Engineer: The target is a HypC/HybG/HupF family hydrogenase formation chaperone from the Patescibacteria group: MCVTFPGKIISKKGMTAVVESNGRKVEIKIDAVPDVKKEDWILVYGDLALKRMSKKEAEETIKILSND

The starting antibody Fv, numbered sequentially along each chain, is: VH: EVQLVQSGAEVKKPGESLKISCKGSGYDFTDQIVGWVRQMPGKGLEWMGIIIQNSNIIRYSPSFQGQVTISADKSISTAYLQWSSLKASDTAMYYCARLNLLLLNIFFWGQGTLVTVSS VL: DIVMTQSPDSLAVSLGERATINCKSSQSLLWSLFNKLLLAWYQQKPGQPPKLLIYWGSKLASGVPDRFSGSGSGTDFTLTISSLQAEDVAVYYCQQAFTLVGTFGQGTKVEIK

Co-folded model of the target and the binder:
């Protein structure tokens, strides 16, 4: 079991991407969502992309993760 | 209400195959992460592995790699744990657990499936 | 692999007294992205599936009584039951949530003295 968090796609190379989350950049694998684009929000589990998410959902989730 | 319903108890002989199931019911079972946990009689909990149902990405704990097969059928919201040839040491309680994608990192647990392997 | 080691293996505590369970990980569980400790505590009563008590090292799961608390830093973690109740007789497990497939400690059985 691991944690989930939202990330915004900054760049993409092959089946990996760099996302920005909570002011930091993290490299993740996007095999499950290969057609994501720059500025898309995604839900991440560990280092694996799960699915796209809306900006509103992502911002709400970041507030929860940041304020606890 | 989210429920995880596991298949019924099994009594098997060594060498037999077995596939047990974990069916989710309730809201939004797509794009879920399902894990399997073993608890041998009188022993602690052990994660066996996980499956990300949307992508069929599977990750095993090292102790279980090559020992069991984890799979899923997302069309019926069901995850599976499977042995091709059971051993007496496979006698245990098996739990499934699902990650709630509301990002609270709270798993829902099945009731368990007791598997007894004896001659 | 991250090894999780609990102590003690069993603990007998009088009703209303404090129970303390320790857990140590073989590496830091600090999630630097959100500054959280990726450690959870579970309770398992006889004949039942496990129940989440604590996540992120110290956050109480919904519906968990406030006599339960978690603390720790990096690799050393503590579950405390401030005033043991009869319904708290169970086995308690720590679990690291740092890797894709987590790891449980071996468990600590809590009994009434």
């Amino acid at each position: 079991m691991c944690v989930t968090f939202p990330g915004k796609i900054i760049s993409k190379k092959g089946m990996t991407a760099v996302v920005e989350s909570n002011g930091r950049k993290v490299e993740i694998k996007i095999d499950a969502v290969p057609d994501v684009k720059k500025e898309d929000w995604i839900l991440v589990y560990g280092d694996l992309a799960l699915k796209r998410m809306s900006k509103k959902e992502a911002e709400e989730t970041i507030k929860i993760l940041s304020n606890d | 209400e989210v429920q995880l319903v596991q298949s019924g108890a099994e009594v098997k002989k060594p060498g037999e195959s077995l596939k047990i199931s974990c069916k989710g019911s309730g809201y939004d079972f797509t794009d879920q992460i399902v894990g399997w946990v073993r608890q041998m009689p009188g022993k602690g909990l052990e994660w066996m592995g996980i499956i990300i149902q949307n992508s069929n990405i599977i990750r095993y704990s090292p102790s279980f790699q090559g020992q069991v097969t984890i799979s899923a059928d997302k069309s019926i919201s069901t995850a599976y744990l499977q042995w091709s040839s059971l051993k007496a040491s496979d006698t245990a309680m098996y739990y499934c657990a699902r990650l709630n994608l509301l990002l609270l990192n709270i798993f829902f647990w099945g009731q368990g499936t007791l598997v007894t392997v004896s001659s | 692999d991250i090894v999780m080691t609990q102590s003690p293996d069993s603990l007998a505590v009088s009703l209303g007294e404090r129970a303390t369970i320790n857990c140590k990980s073989s590496q830091s569980l600090l999630w630097s992205l959100f500054n959280k400790l990726l450690l959870a505590w579970y309770q398992q009563k006889p004949g039942q599936p496990p129940k989440l008590l604590i996540y992120w090292g110290s956050k109480l799961a919904s519906g968990v009584p406030d006599r339960f608390s978690g603390s720790g830093s990096g690799t050393d973690f503590t579950l405390t039951i401030s005033s043991l109740q009869a319904e708290d007789v169970a086995v308690y497990y720590c679990q690291q949530a740092f890797t894709l497939v987590g790891t449980f400690g071996q468990g600590t059985k809590v009994e009434i003295k």

Analyst: All structures and binding effects here are computed predictions, not experimental measurements.

Engineer: What do heavy-chain p.Ile33Trp, p.Ser55Arg and p.Ile57Val do?

Analyst: Ile33 rests against target Tyr45 and Leu50, Ser55 meets Ala32, and Ile57 grazes Leu48. The variant is predicted to bind worse than the start. Trp33 trades target Leu50 for Met1 and Arg55 finds no lasting partner, which may weaken the hydrophobic fit.

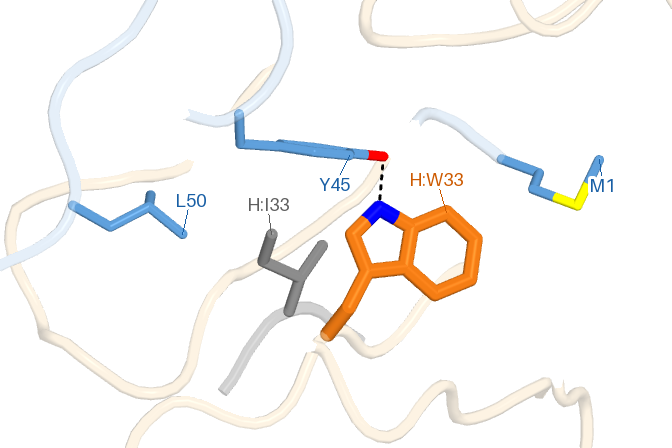
Heavy-chain p.Ile33Trp (old side chain gray, new orange) beside target Met1, Tyr45 and Leu50 (blue). Each close-up shows one of several predicted models, with close polar atoms joined by dashes; a bond that most other predictions lack is treated as absent in the text.

Engineer: And heavy-chain p.Leu103Phe with light-chain p.Phe34Tyr and p.Lys36Arg?

Analyst: Leu103 has no stable contact, Phe34 touches target Phe5, Asn22, Ile62 and Leu65, and Lys36 hydrogen-bonds to the Leu65 and Asp68 backbone. The predicted effect is positive, making this the running best. Tyr34 adds a hydrogen bond to target Ser21 and Arg36 a salt bridge to Asp68; either could help.

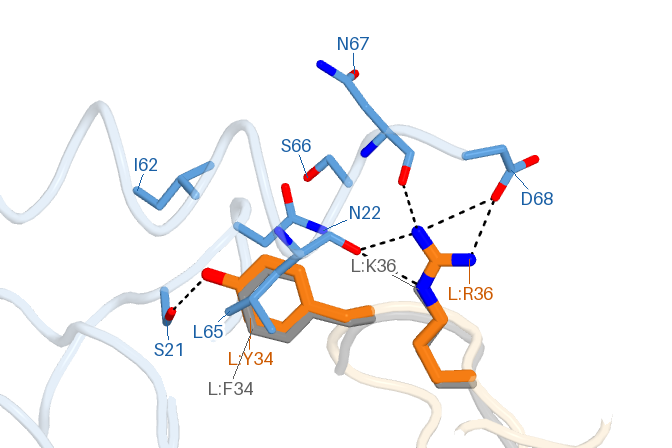
Light-chain p.Phe34Tyr and p.Lys36Arg near target Ser21, Leu65 and Asp68.

Engineer: What about heavy-chain p.Asp31Trp with light-chain p.Tyr34Ile, p.Lys59Arg and p.Gln95Trp?

Analyst: Asp31 meets target Lys51, Tyr34 bonds to Ser21, Lys59 touches Asp68, and Gln95 brushes Met1. By the model, this variant is far less likely to bind. No reliable placement emerges, so contacts cannot explain why.

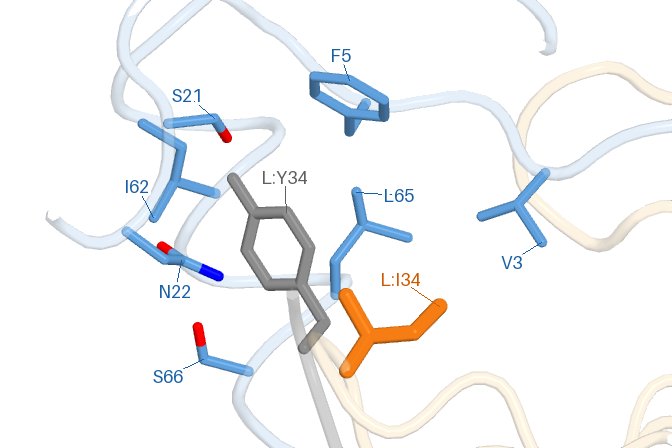
Light-chain p.Tyr34Ile with target Phe5, Ser21 and Leu65.

Engineer: Heavy-chain p.Ile33Met and p.Val34Gly, with light-chain p.Arg36Ser and p.Gln95Ser?

Analyst: Ile33 contacts target Met1, Tyr45 and Leu50, Arg36 holds the target's C-terminal tail, and the others skim Met1. It is predicted to bind worse. Met33 loses target Leu50, and Ser36 seems too short to reach the tail.

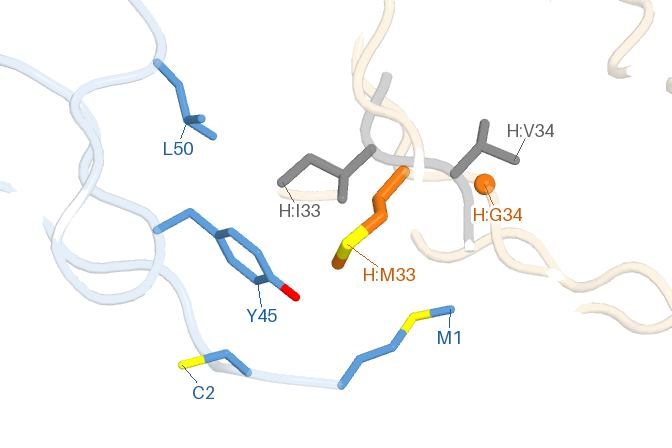
Heavy-chain p.Ile33Met and p.Val34Gly near target Met1, Tyr45 and Leu50.

Engineer: Suppose we take heavy-chain p.Ile33Trp and p.Leu104Gly with light-chain p.Ser32Leu and p.Phe98Leu.

Analyst: Ile33 has those same partners, Leu104 meets target Thr4 and Leu65, Ser32's backbone bonds to Arg24, and Phe98 grazes Cys2. This is more likely to bind, by the model, and becomes the running best. Trp33 moves to target Leu43, while heavy-chain Ser55 bonds to the Leu50 backbone. Gly104 may let its loop settle closer; Trp33 also appears in a losing variant, so its role is uncertain.

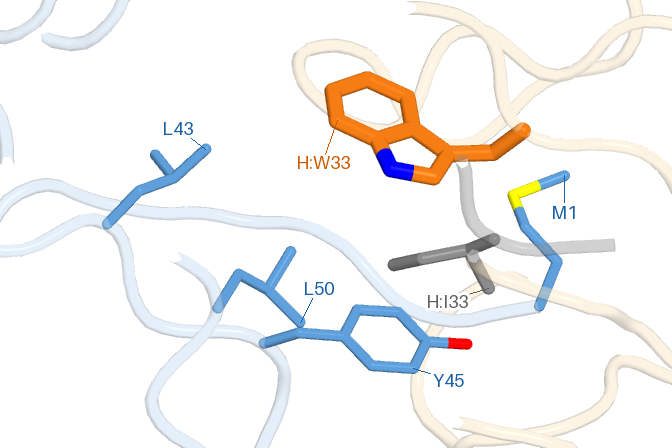
Heavy-chain p.Ile33Trp among target Leu43, Tyr45 and Leu50.

Engineer: How about heavy-chain p.Ile52Arg and p.Asn105Gly with light-chain p.Leu33Trp and p.Leu38Phe?

Analyst: Ile52 lies against target Tyr45 and Leu50, Asn105 brushes Met1, Leu33 covers Phe5, Ser21 and Arg24, and Leu38 meets Val3. The predicted effect is negative. Light-chain Trp33 adds target Val26, but Arg52 loses Tyr45, perhaps because charge suits that hydrophobic patch poorly.

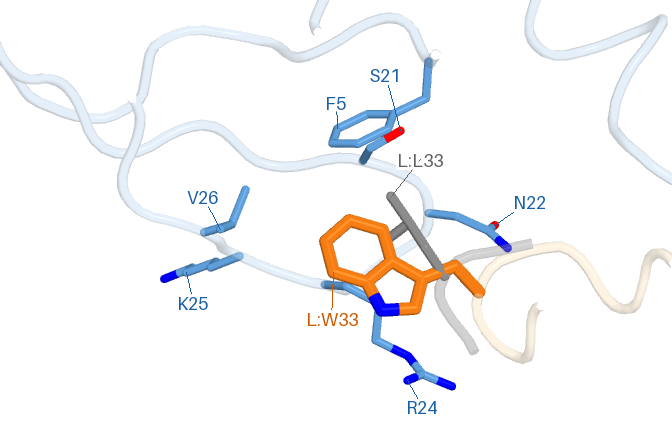
Light-chain p.Leu33Trp with target Phe5, Arg24 and Val26.

Engineer: Heavy-chain p.Gly104Ser with light-chain p.Leu33Lys, p.Tyr34Gly and p.Leu98Arg?

Analyst: Leu33 and Tyr34 share target Phe5 and Ser21, while Gly104 and Leu98 skim Met1. The variant is predicted to bind far worse. The binder shifts, and both Lys33 and Gly34 lose target Phe5, plausibly removing a hydrophobic anchor.

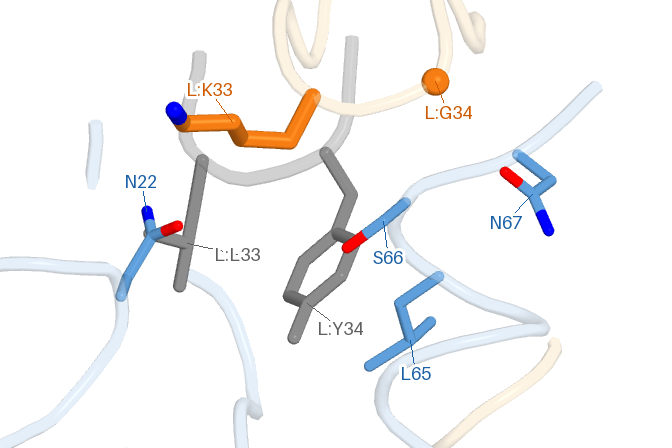
Light-chain p.Tyr34Gly and p.Leu33Lys near target Asn22 and Leu65, with the old binder overlaid on the new pose.

Engineer: What if the light-chain edits are p.Leu32Trp, p.Leu33Tyr, p.Tyr34Gln and p.Gln95Ile?

Analyst: Leu32 grazes target Arg24, Leu33 and Tyr34 adjoin Phe5 and Ser21, and Gln95 brushes Met1. Binding is far less likely, by the model. Trp32 and Tyr33 take over each next neighbour's partners, Gln34 loses target Ser21, and light-chain Trp31 and Trp56 release Leu65. The loop appears to slip out of register.

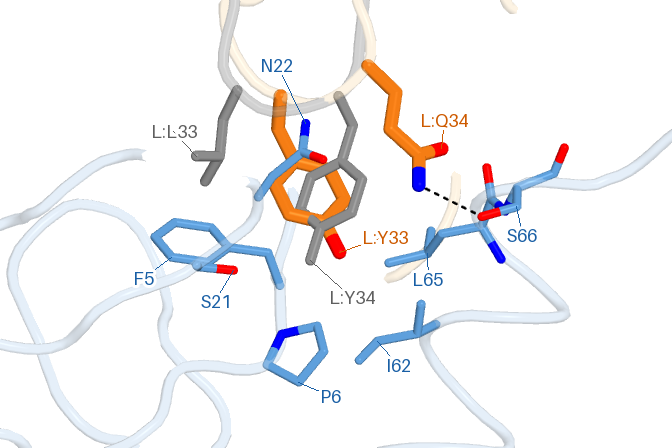
Light-chain p.Leu33Tyr and p.Tyr34Gln near target Phe5, Asn22 and Leu65.

Engineer: And heavy-chain p.Leu101Gly with light-chain p.Arg36His, p.Leu38Met and p.Lys59Asn?

Analyst: Leu101 touches target Met1, Thr4 and Tyr45, Leu38 meets Val3, and Arg36 and Lys59 pair with Asp68. The predicted effect is negative. Gly101 keeps its backbone bonds to target Thr4, but its packing and the Asp68 salt bridges disappear, and either loss could matter.

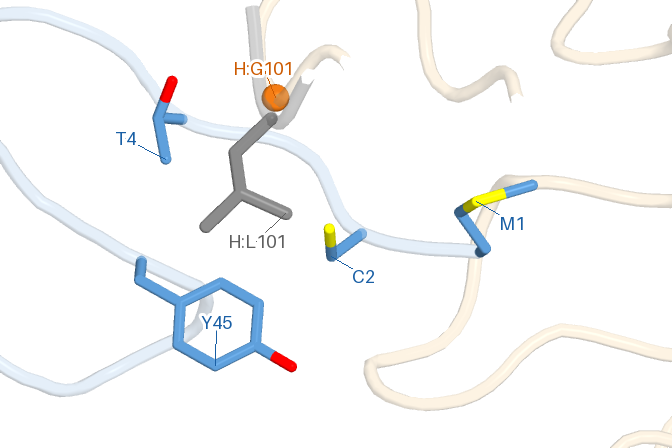
Heavy-chain p.Leu101Gly beside target Met1, Thr4 and Tyr45.

Engineer: Heavy-chain p.Ile50Thr, p.Leu101Tyr and p.Phe103Gly, plus light-chain p.Leu100Ile?

Analyst: Ile50, Leu101 and Leu100 surround target Tyr45, and Phe103 meets Ile64. This is predicted to bind worse. Thr50 and Tyr101 leave target Tyr45 and Gly103 leaves Ile64, probably thinning the hydrophobic contact.

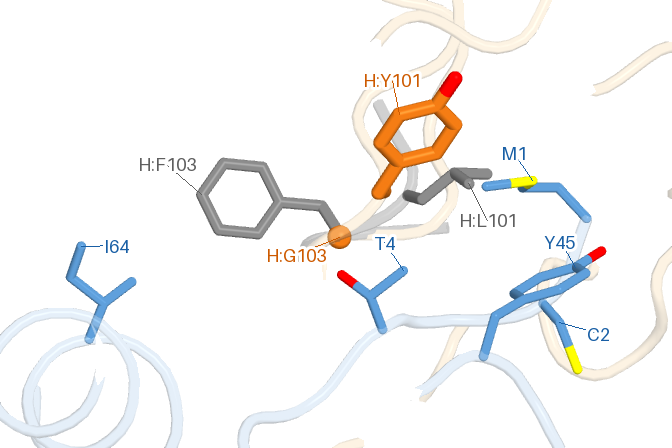
Heavy-chain p.Leu101Tyr and p.Phe103Gly with target Thr4, Tyr45 and Ile64.

Engineer: What follows from heavy-chain p.Leu101Arg, p.Gly104Lys and p.Ile106Val with light-chain p.Lys59Met?

Analyst: Leu101 bonds to target Thr4, Gly104 and Ile106 graze Met1, and Lys59 pairs with Asp68. The predicted effect is strongly negative. Arg101 abandons target Thr4 and approaches Lys51, where like charges may repel, and Met59 cannot form the salt bridge.

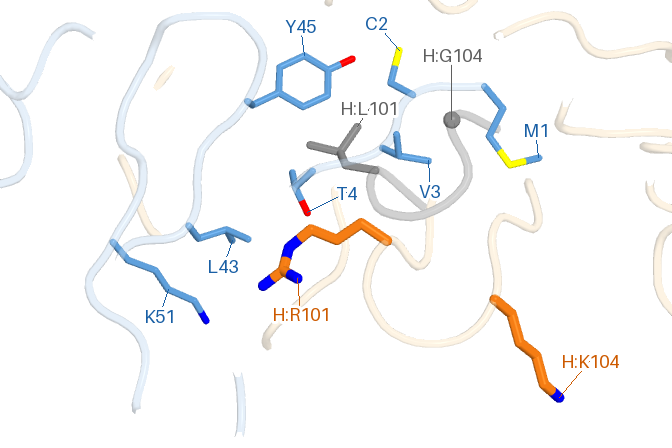
Heavy-chain p.Leu101Arg and p.Gly104Lys near target Thr4, Leu43 and Lys51.

Engineer: Heavy-chain p.Ile50Leu and p.Phe103Met, with light-chain p.Trp31Leu and p.Ala97Ile?

Analyst: Ile50 meets target Tyr45, Phe103 meets Ile64, Trp31 spans Val3, Phe5 and Leu65, and Ala97 skims the N-terminus. It is predicted to bind far worse. Leu50 and Met103 disengage, and Leu31 touches only target Met1, suggesting that patch needs a broad ring.

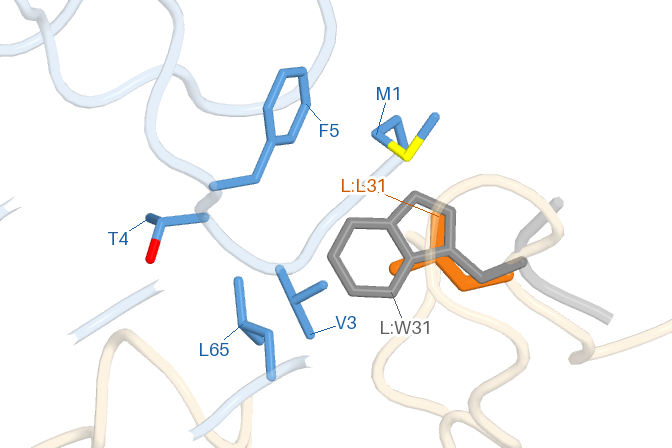
Light-chain p.Trp31Leu with target Met1, Val3, Phe5 and Leu65.

Engineer: And heavy-chain p.Phe103Met and p.Gly104Met with light-chain p.Leu98Val?

Analyst: Phe103 rests on target Ile64, and the others brush Met1. The model makes this less likely to bind. Met103 loses target Ile64 and heavy-chain Trp47 and Leu101 lose Met1, possibly because Met104 displaces its loop.

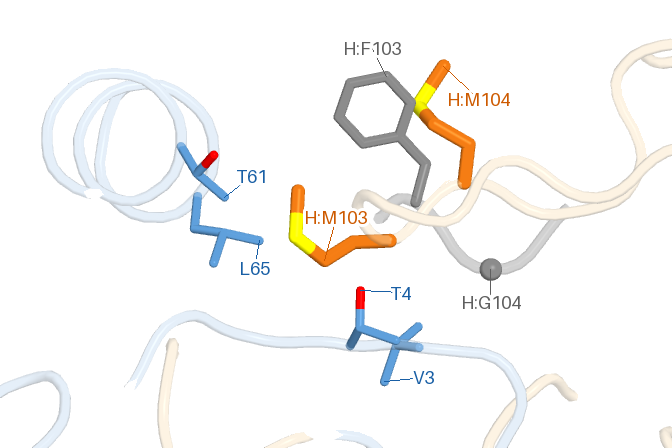
Heavy-chain p.Gly104Met and p.Phe103Met near target Val3, Thr61 and Leu65, with the old binder overlaid on the new pose.

Engineer: How does heavy-chain p.Ile57Val fare with light-chain p.Leu33Phe, p.Ala97Thr and p.Leu100Glu?

Analyst: Ile57 grazes target Leu48, Leu33 covers Phe5, Ser21 and Arg24, Ala97 skims Met1, and Leu100 contacts Met1, Cys2 and Tyr45. It is predicted to bind better and becomes the running best. Phe33 extends to target Val26, Thr97 settles against Met1, and Glu100 hydrogen-bonds to Tyr45. Heavy-chain Arg59 also pairs with target Asp47, so the gain may be shared.

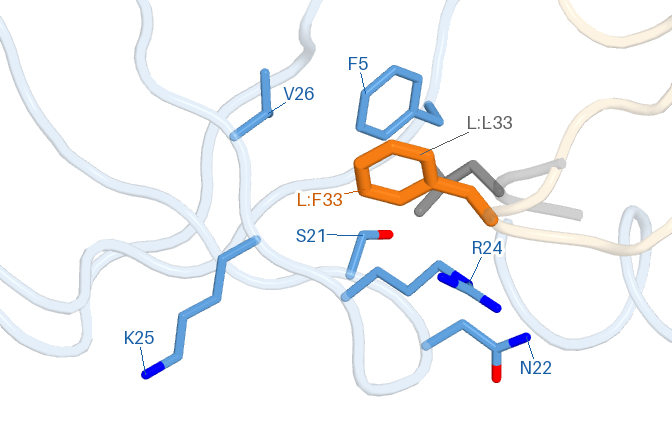
Light-chain p.Leu33Phe among target Phe5, Ser21, Arg24 and Val26.

Engineer: Heavy-chain p.Ser55Arg with light-chain p.Phe33Leu, p.Tyr34Phe and p.Glu100Pro?

Analyst: Ser55 bonds to target Leu50, Phe33 and Tyr34 engage Ser21, and Glu100 bonds to Tyr45. The predicted effect is negative. Arg55 keeps its contacts, but Leu33 leaves target Ser21, and Phe34 and Pro100 lack the hydrogen-bonding side chains, a likely cost.

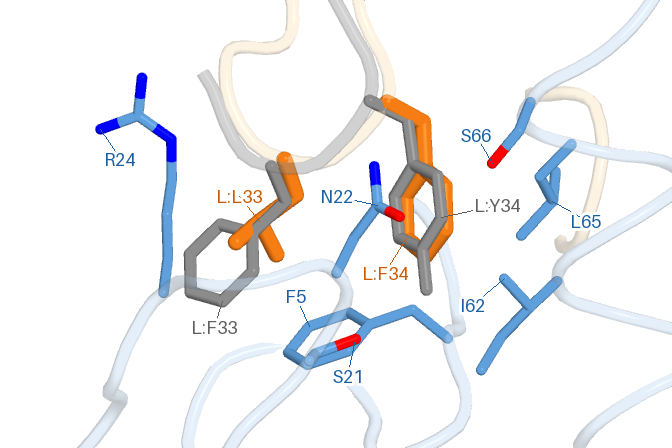
Light-chain p.Tyr34Phe and p.Phe33Leu near target Phe5, Ser21 and Asn22.

Engineer: What about heavy-chain p.Ser55Gly and p.Gly104Leu with light-chain p.Val101Pro?

Analyst: Ser55 bonds to the target's Leu50 backbone, while Gly104 and Val101 graze Met1. This variant is less likely to bind, by the model. Leu104 nestles against target Met1, Cys2 and Val3, but losing the Leu50 bond and heavy-chain Arg59's salt bridge may outweigh that.

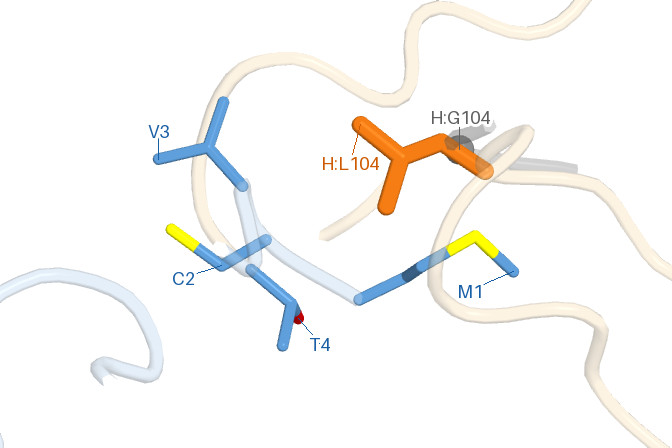
Heavy-chain p.Gly104Leu beside target Met1, Cys2 and Val3.

Engineer: And heavy-chain p.Ile50Val, p.Ile52Leu and p.Ile106Ser with light-chain p.Leu32Phe?

Analyst: Ile50 grazes target Tyr45, Ile52 contacts Tyr45 and Leu50, Ile106 meets Met1, and Leu32 holds Arg24. The predicted effect is about neutral, so the running best stands. Phe32 keeps target Arg24 and Leu52 disengages, perhaps offset by heavy-chain Asp31 pairing with target Lys51.

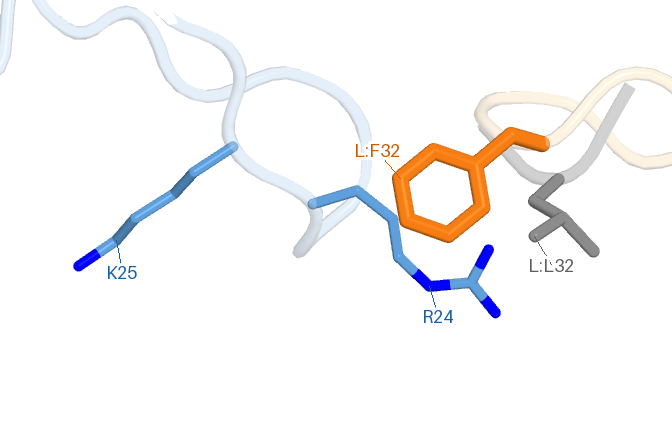
Light-chain p.Leu32Phe beside target Arg24 and Lys25.

Engineer: Which design comes out best overall?

Analyst: It carries heavy-chain p.Ile33Trp, p.Ile57Val, p.Leu103Phe and p.Leu104Gly, with light-chain p.Ser32Leu, p.Leu33Phe, p.Phe34Tyr, p.Lys36Arg, p.Ala97Thr, p.Phe98Leu and p.Leu100Glu. It is predicted to bind far better than the start, with a confidently modelled interface: VH: EVQLVQSGAEVKKPGESLKISCKGSGYDFTDQWVGWVRQMPGKGLEWMGIIIQNSNVIRYSPSFQGQVTISADKSISTAYLQWSSLKASDTAMYYCARLNLLFGNIFFWGQGTLVTVSS VL: DIVMTQSPDSLAVSLGERATINCKSSQSLLWLFYNRLLLAWYQQKPGQPPKLLIYWGSKLASGVPDRFSGSGSGTDFTLTISSLQAEDVAVYYCQQTLTEVGTFGQGTKVEIK

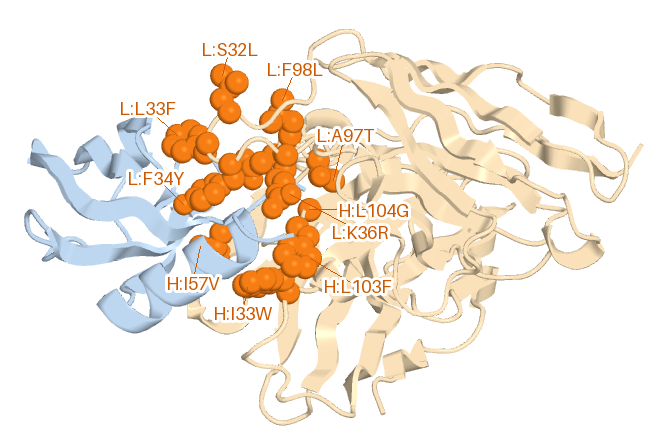
The final complex, target pale blue and binder pale orange, with changed side chains as orange spheres.

Engineer: So what does this target want?

Analyst: Since edits come in groups, individual roles are inferences. The predictions favor aromatic light-chain Trp31, Phe33 and Tyr34 across the target's Phe5 and Leu65 patch, with Tyr34 bonding to Ser21. They favor positive light-chain Arg36 and Lys59 at target Asp68, and light-chain Glu100 bonding to Tyr45. On the heavy-chain side, they favor hydrophobic Leu101 at target Met1, Thr4 and Tyr45, Phe103 at Ile64, polar Ser55 at the Leu50 backbone, and glycine at 104. They disfavor shrinking the light-chain rings, removing the positive charges facing target Asp68, and putting arginine at heavy-chain 52 or 101.